The starting design is a helical minibinder of 72 residues that rests its first and third helices against a DUF4258 domain-containing protein.

Target sequence: MRIQSNLKPRDYTEKEVCRIINPKQRDLYIKHRVFPIDMYPSVTDDGKDIIVYIFLIEETKELFLQWLNHTLE

Starting design: DESEFKKFVVELFKVMIEILEELLEDEPSEEVEEVEEELEEFRDEFRRRRFDRKKSVKIIRELLYDFIKVVN

Co-folded model of the target and the binder:
Amino acid sequence: MRIQSNLKPRDYTEKEVCRIINPKQRDLYIKHRVFPIDMYPSVTDDGKDIIVYIFLIEETKELFLQWLNHTLE
Amino acid sequence: DESEFKKFVVELFKVMIEILEELLEDEPSEEVEEVEEELEEFRDEFRRRRFDRKKSVKIIRELLYDFIKVVN
Repeated sequence: MRIQSNLKPRDYTEKEVCRIINPKQRDLYIKHRVFPIDMYPSVTDDGKDIIVYIFLIEETKELFLQWLNHTLE
Repeated sequence: DESEFKKFVVELFKVMIEILEELLEDEPSEEVEEVEEELEEFRDEFRRRRFDRKKSVKIIRELLYDFIKVVN
């Protein structure tokens, strides 16, 4: 089950990726030079317009741990 | 809410522009300068004008792709 990215010329599976909707988390990933591989528009449960950013889990492992521990800067 | 959406896009562009400025401090590059100018132009116009969400997402995607190519 491969999904074609709309951002980069590649595909991916759901198991390879995480979806990031928190804009601070996204910006911190990018600040550390980890970039999304896909993006698409969506709407939250309470009706807010957002962009969903797709990152490879393999590339975000260390940053995600730091995010959870509140040490990612 | 349109203002919250704009805020998050402007913050994203700020991060991207800061990265490009760091690259230019390291080494001059006409390609990096062109992408930086594109990001700055969109950011400034996006703040001023009301953008259609669908149209805005398309432009953001194109600029993000250009940014990623130039940083890699």

Binder helix 1 follows a target helix, with F8, L12, V15 and I19 lying along target residues P23, R26, D27, I30 and K31. At either end, binder E4 and E22 form salt bridges with target K48 and R33, respectively. Binder F5, R53 and V57 meet the target's strands, while the later turns of helix 3 cover target loop residues L7 and F35.

All structures and binding effects described here are computed, and none is measured. Each trial applies mutations to the parent sequence, meaning the best design up to that point.

## Trial 1: F8D, E38A and Y65R

F8D replaces a ring lying against target P23, Y65R replaces one against target L7 and P9, and E38A alters a helix 2 residue with no lasting target contact. When these mutations enter the starting design, predicted binding improves, and all three are carried forward.

Binder D8 retains the contact with target P23 and a backbone hydrogen bond to target R26. Binder R65 hydrogen-bonds to the backbone of target N6, and binder I68 now reaches target L7 and K8. A flexible hydrogen-bond donor may suit this loop, although no single mutation can be credited.

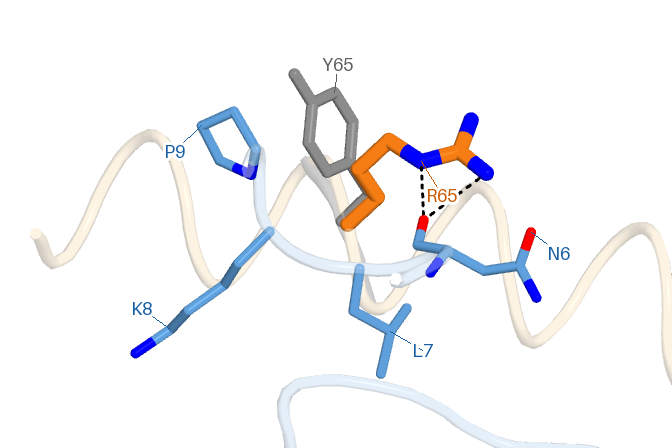
Y65R beside target N6, L7, K8 and P9, with the old side chain in gray, the new one in orange and target residues in blue. In every panel, a dashed line is a polar contact in that particular model; the description keeps to bonds found in a majority of the models.

## Trial 2: F5I, L12Q and V71E

The mutations F5I, L12Q and V71E change residues that touch, respectively, target D49 to I51, target R26 and Y53, and target F35. The predicted outcome is a large decline in binding, and the parent sequence stands.

Binder I5 only grazes target D49, Q12 takes over binder D8's contacts with target P23 and R26, and E71 forms a salt bridge with target R33. Helix 1 appears to slip along the target, perhaps because it loses nonpolar anchors.

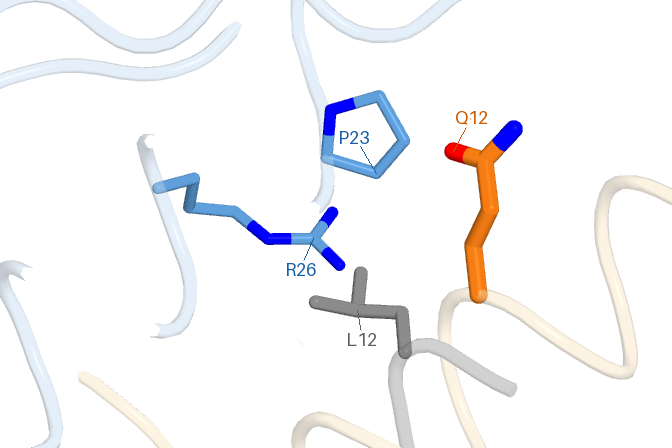
L12Q near target P23 and R26, with the old binder superimposed on the new pose.

## Trial 3: D1Y

D1Y replaces the binder's first residue, which only brushes target K48. With tyrosine in place, the binder is predicted to bind less well, so the mutation is dropped.

Binder Y1 lies against target K48 and hydrogen-bonds to the backbone of target D46, while binder I68 loses target K8. The new contacts do not explain the decline. One possibility is that aspartate stabilizes the start of helix 1, where negative charge is generally favorable.

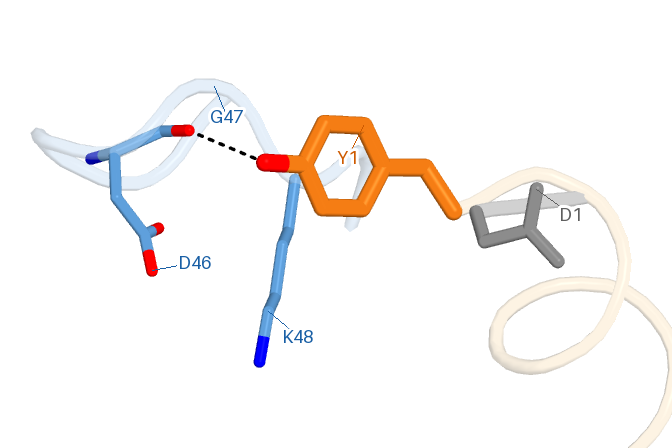
D1Y beside target D46, G47 and K48.

## Trial 4: E11D, L64Y and F67Q

E11D shortens an acidic side chain near target D27. L64Y alters a contact with target L7 and Y53, and F67Q one with target I30 and F35. When these are introduced into the parent sequence, computed binding falls sharply, and none is kept.

The variant cannot be placed reliably on the target, so its contacts are unknown. Polar groups at binder positions 64 and 67 may be costly to bury against a largely nonpolar surface, but the mutations' effects cannot be separated.

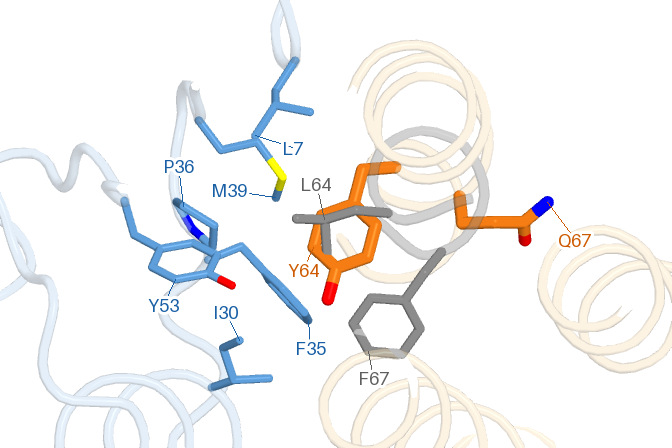
L64Y and F67Q with target L7, I30, F35, P36, M39 and Y53.

## Trial 5: F5W

A single mutation, F5W, enlarges the ring that rests on target D49, I50 and I51. The predicted outcome is essentially no change, and phenylalanine stays.

Binder W5 keeps target D49 and I51. Elsewhere, binder R53 and R61 gain hydrogen bonds to the target backbone, while I68 loses target L7 and K8. Either aromatic side chain seems able to cover this strand.

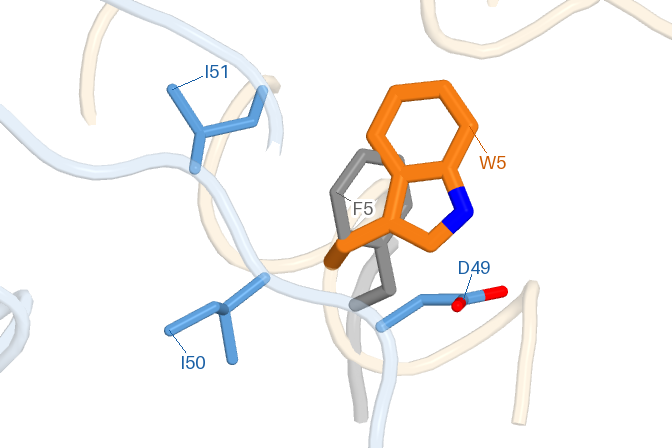
F5W against target D49, I50 and I51.

## Trial 6: I68Y

I68Y puts an aromatic ring where isoleucine touches target L7, K8 and F35. With this mutation, the binder is expected to bind more weakly, and isoleucine is retained.

Binder Y68 keeps those neighbors and adds target P36, including a hydrogen bond to its backbone. Binder R61 also gains contacts, so the contacts alone do not account for the result. The larger side chain may fit between the target loops only with some strain.

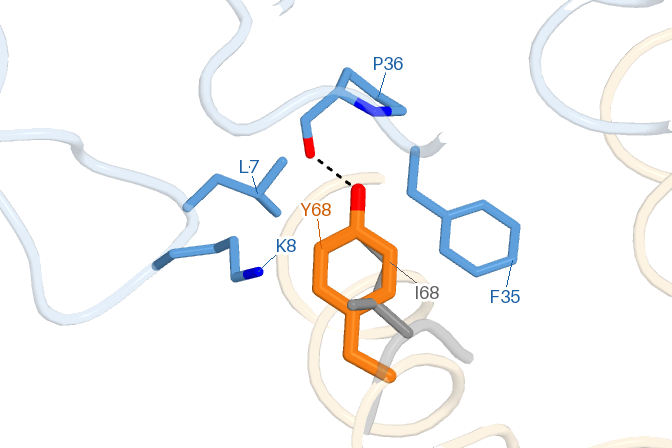
I68Y among target L7, K8, F35 and P36.

## Trial 7: E22R, L64F and F67V

E22R reverses the charge paired with target R33, L64F enlarges the residue against target L7 and Y53, and F67V shrinks the one against target I30 and F35. When all three are introduced, modelled binding declines, leaving the parent sequence unchanged.

The salt bridge disappears, and binder V67 no longer reaches target I30. Binder F64 spreads onto target I30, F35, P36 and M39. Charge repulsion, crowding or the lost ring at binder position 67 could each contribute.

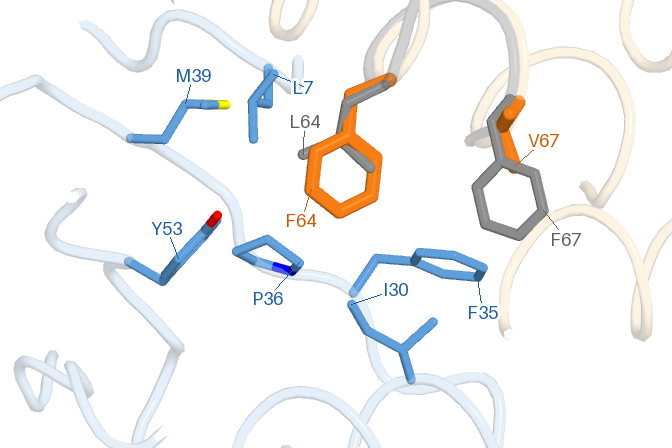
L64F and F67V with target L7, I30, F35, P36, M39 and Y53.

## Trial 8: E11L

The mutation E11L removes a negative charge that sits close to the similarly charged target D27. The computed result is about the same binding, and it is not adopted.

Binder L11 makes only glancing contact with target R26 and D27. The apparent repulsion probably costs little, perhaps because solvent screens the charges.

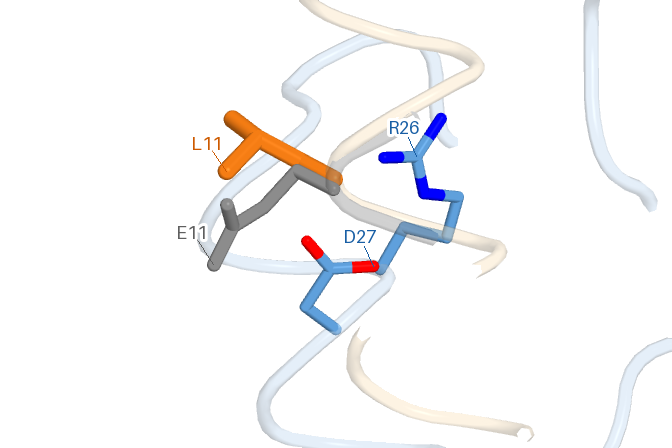
E11L beside target R26 and D27.

## Trial 9: D8N

D8N neutralizes the binder residue that touches target P23 and shares a backbone hydrogen bond with target R26. With asparagine in place, the binder is predicted to bind about equally well, and aspartate remains.

Binder N8 preserves these interactions. Since the side chains are similar in shape, the negative charge itself appears dispensable.

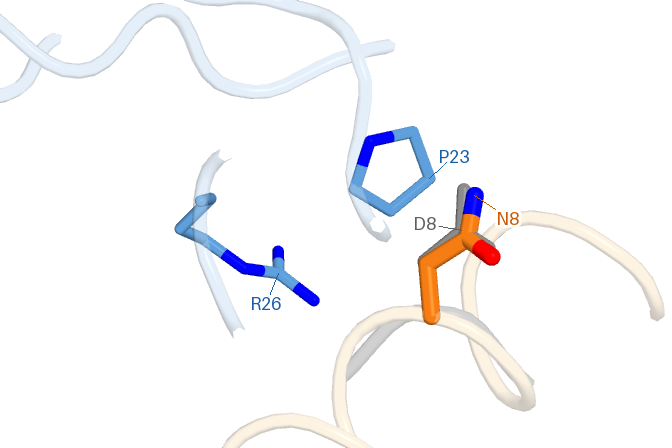
D8N beside target P23 and R26.

## Trial 10: I19R

I19R replaces a branched nonpolar residue nestled against target I30 and R33. When it enters the parent sequence, predicted binding weakens, and it is set aside.

Binder R19 still touches target R33, now bringing like charges together, and loses target I30. Both repulsion and the missing hydrophobic contact are plausible causes.

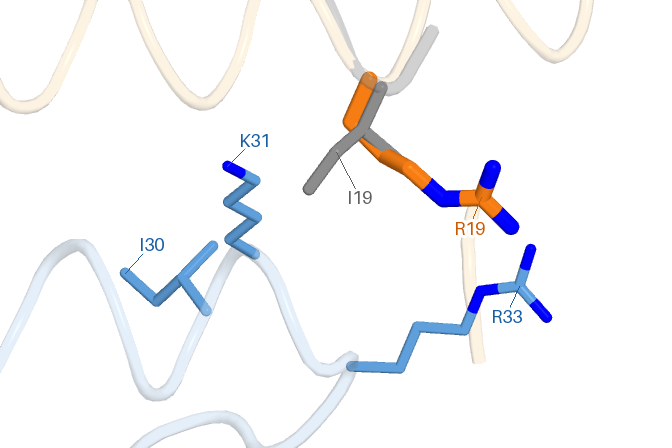
I19R near target I30, K31 and R33.

## Trial 11: I19G, R65K and F67I

I19G removes the side chain against target I30 and R33, R65K changes the donor to the target N6 backbone, and F67I replaces the ring against target I30 and F35. The modelled outcome is a steep loss of binding, and none goes forward.

Binder G19 scarcely meets target F35, K65 loses the hydrogen bond, and I67 keeps only target F35. Binder M16 and L23 gain contacts nearby, suggesting that helix 1 resettles. Glycine could both leave a gap and destabilize the helix, though its share of the decline is unresolved.

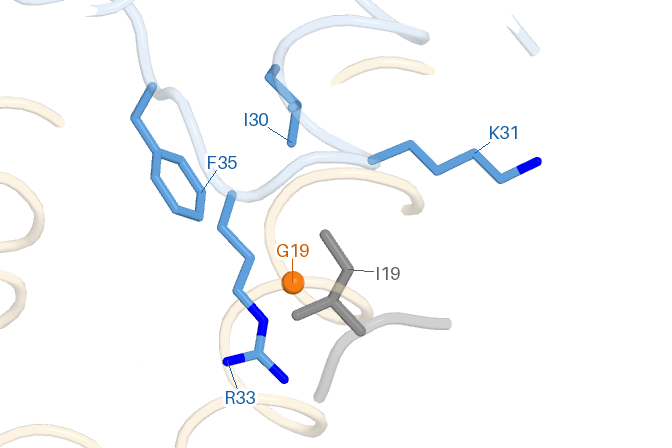
I19G with target I30, K31, R33 and F35.

## Trial 12: E4Q

E4Q removes the binder charge that forms a salt bridge with target K48. With glutamine in place, expected binding is much the same, and the parent sequence keeps glutamate.

Binder Q4 has no persistent target contact. The bridge therefore seems to contribute little, as is common when ion pairs compete with water.

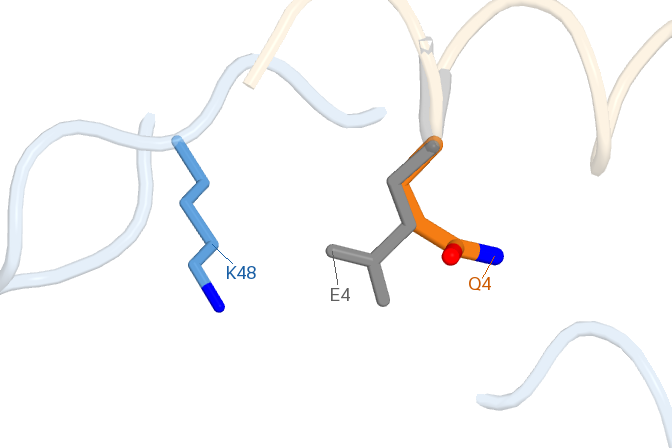
E4Q beside target K48.

## Trial 13: R53V

R53V replaces a binder arginine that lies against target D49 and forms a salt bridge with it. When valine is introduced, predicted binding improves, and this variant becomes the parent sequence.

Binder V53 still touches target D49, without the bridge. No new contact explains the gain. A compact side chain may cover the site at a lower cost in lost flexibility and displaced water.

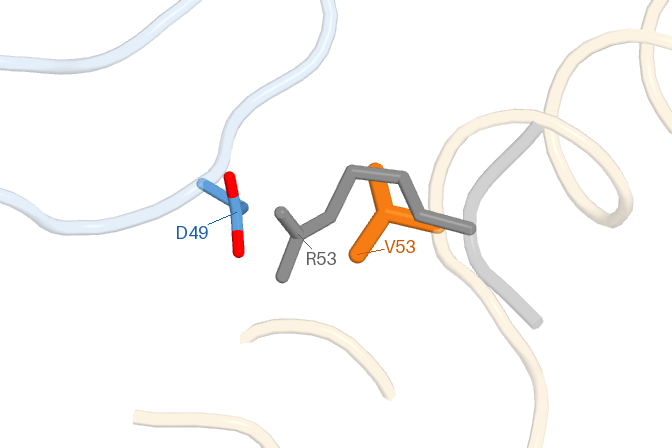
R53V against target D49.

## Trial 14: D1W

The mutation D1W replaces a terminal aspartate that has no stable target contact in the new parent sequence. The predicted outcome is weaker binding, so aspartate stays.

Binder W1 rests on target K48 and D49 and hydrogen-bonds to the latter's backbone. However, binder F5 loses target D49 and I50, and binder L12 loses target Y53. As with tyrosine, a terminal ring may gain local contacts at the expense of the wider fit, or the aspartate itself may matter.

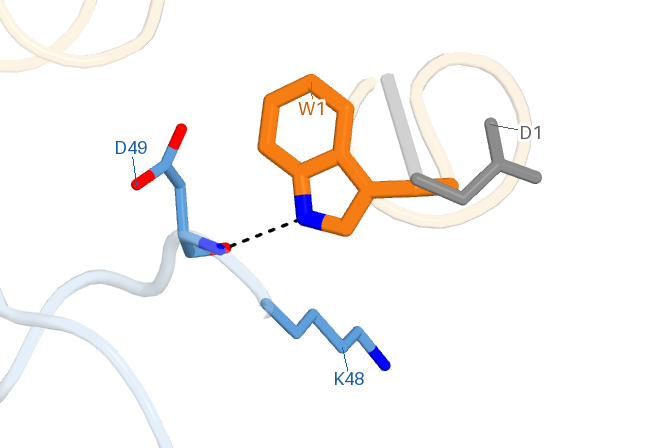
D1W beside target K48 and D49.

## Trial 15: E62Q, L64N and D66A

L64N places a polar amide where leucine touches target L7, while E62Q and D66A alter residues without sustained target contacts. With these in place, the binder is predicted to bind far less well, and all are discarded.

No dependable bound arrangement emerges. Losing the nonpolar leucine is a plausible cause, since it alone contacts the target consistently, but the other mutations could affect helix 3 itself.

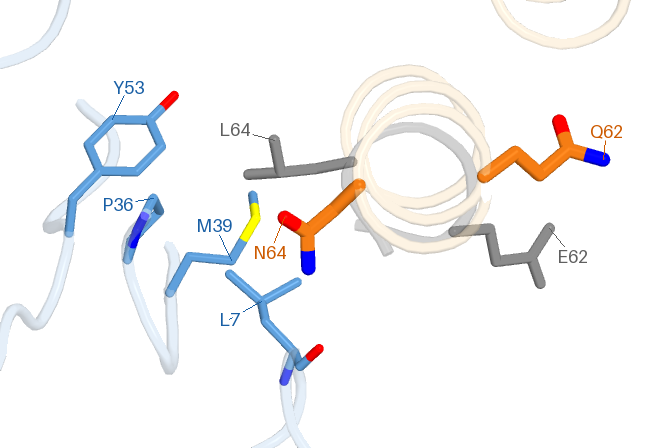
L64N and E62Q near target L7, P36, M39 and Y53, with the variant superimposed on the earlier design's pose.

## Trial 16: E11S, L12F and S56T

E11S changes the acid near target D27, L12F enlarges the residue against target R26 and Y53, and S56T alters a position with no regular target partner. When these are introduced together, computed binding declines, and the parent sequence is retained.

Binder S11 hydrogen-bonds to target D27, and F12 additionally reaches target I30. Meanwhile, binder F5 loses target D49 and I50, and I68 loses target L7. The local gains may come with poorer seating elsewhere.

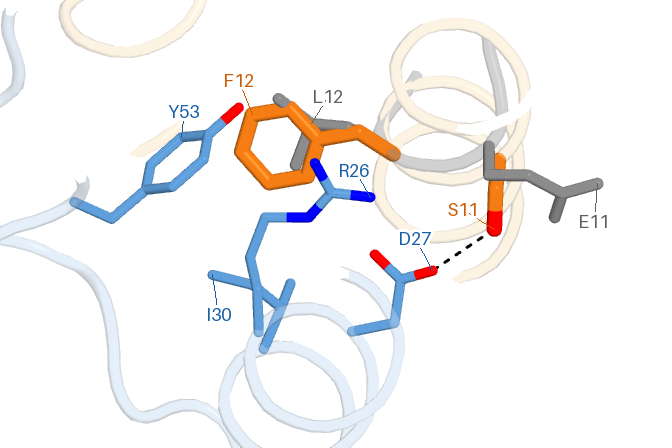
L12F and E11S with target R26, D27, I30 and Y53.

## Trial 17: L12F

L12F is now made alone, again replacing the leucine against target R26 and Y53. The predicted outcome is a decline, and leucine is kept.

Binder F12 again adds target I30, while binder R65 loses a contact with target L7. This mutation could thus account for the preceding result. The site appears to suit leucine's size and shape better than a rigid ring.

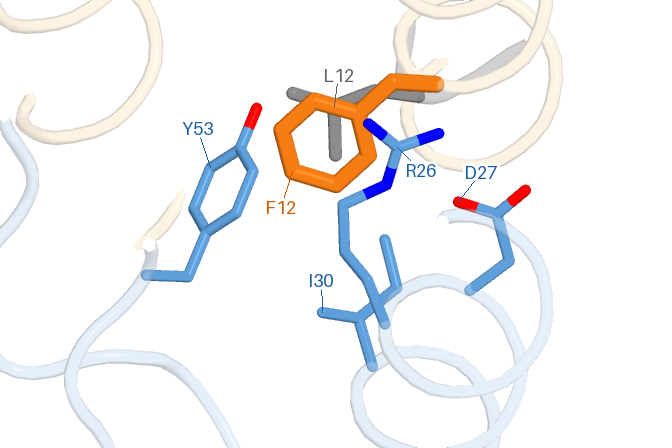
L12F with target R26, D27, I30 and Y53.

## The final design and the target's preferences

The best design comes from trial 13 and carries F8D, E38A, R53V and Y65R. It is predicted to bind far better than the starting design, and its interface is modelled with confidence.

Final design: DESEFKKDVVELFKVMIEILEELLEDEPSEEVEEVEEALEEFRDEFRRRRFDVKKSVKIIRELLRDFIKVVN

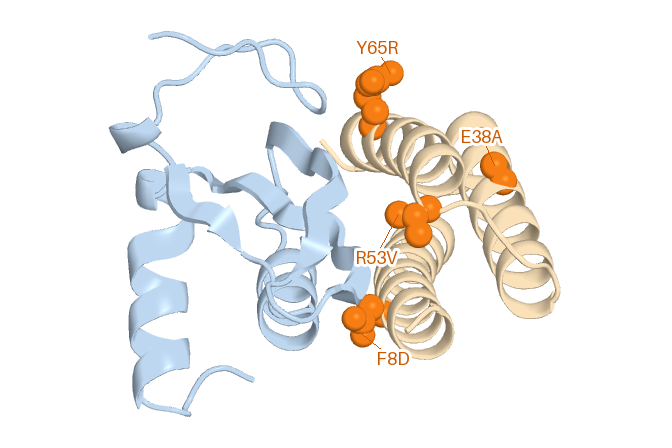
The final complex, with the target in pale blue, the binder in pale orange and side chains that differ from the start as orange spheres.

The predictions favor a largely nonpolar face on helices 1 and 3, with closely matched side-chain sizes. The clearest preferences are for aliphatic residues: binder L12 against target R26 and Y53, I19 against target I30 and R33, and I68 against target L7, K8 and F35. Binder position 5 accepts phenylalanine or tryptophan on the target strand. Binder L64, F67 and V71 over the target loops, and R65 at the target N6 backbone, are supported only by combined mutations. Binder V15, V57, I60 and R61 also line the interface but are untested.

Charge appears to matter little at binder positions 4, 8 and 11, and at position 53 the predictions prefer a small nonpolar valine to a salt-bridging arginine. They disfavor aromatic rings at binder positions 1, 12 and 68, positive charge beside target R33 and, less certainly, polar replacements at binder positions 12, 64 and 67. Overall, they favor preserving the fit of the nonpolar face over adding contacts with larger side chains.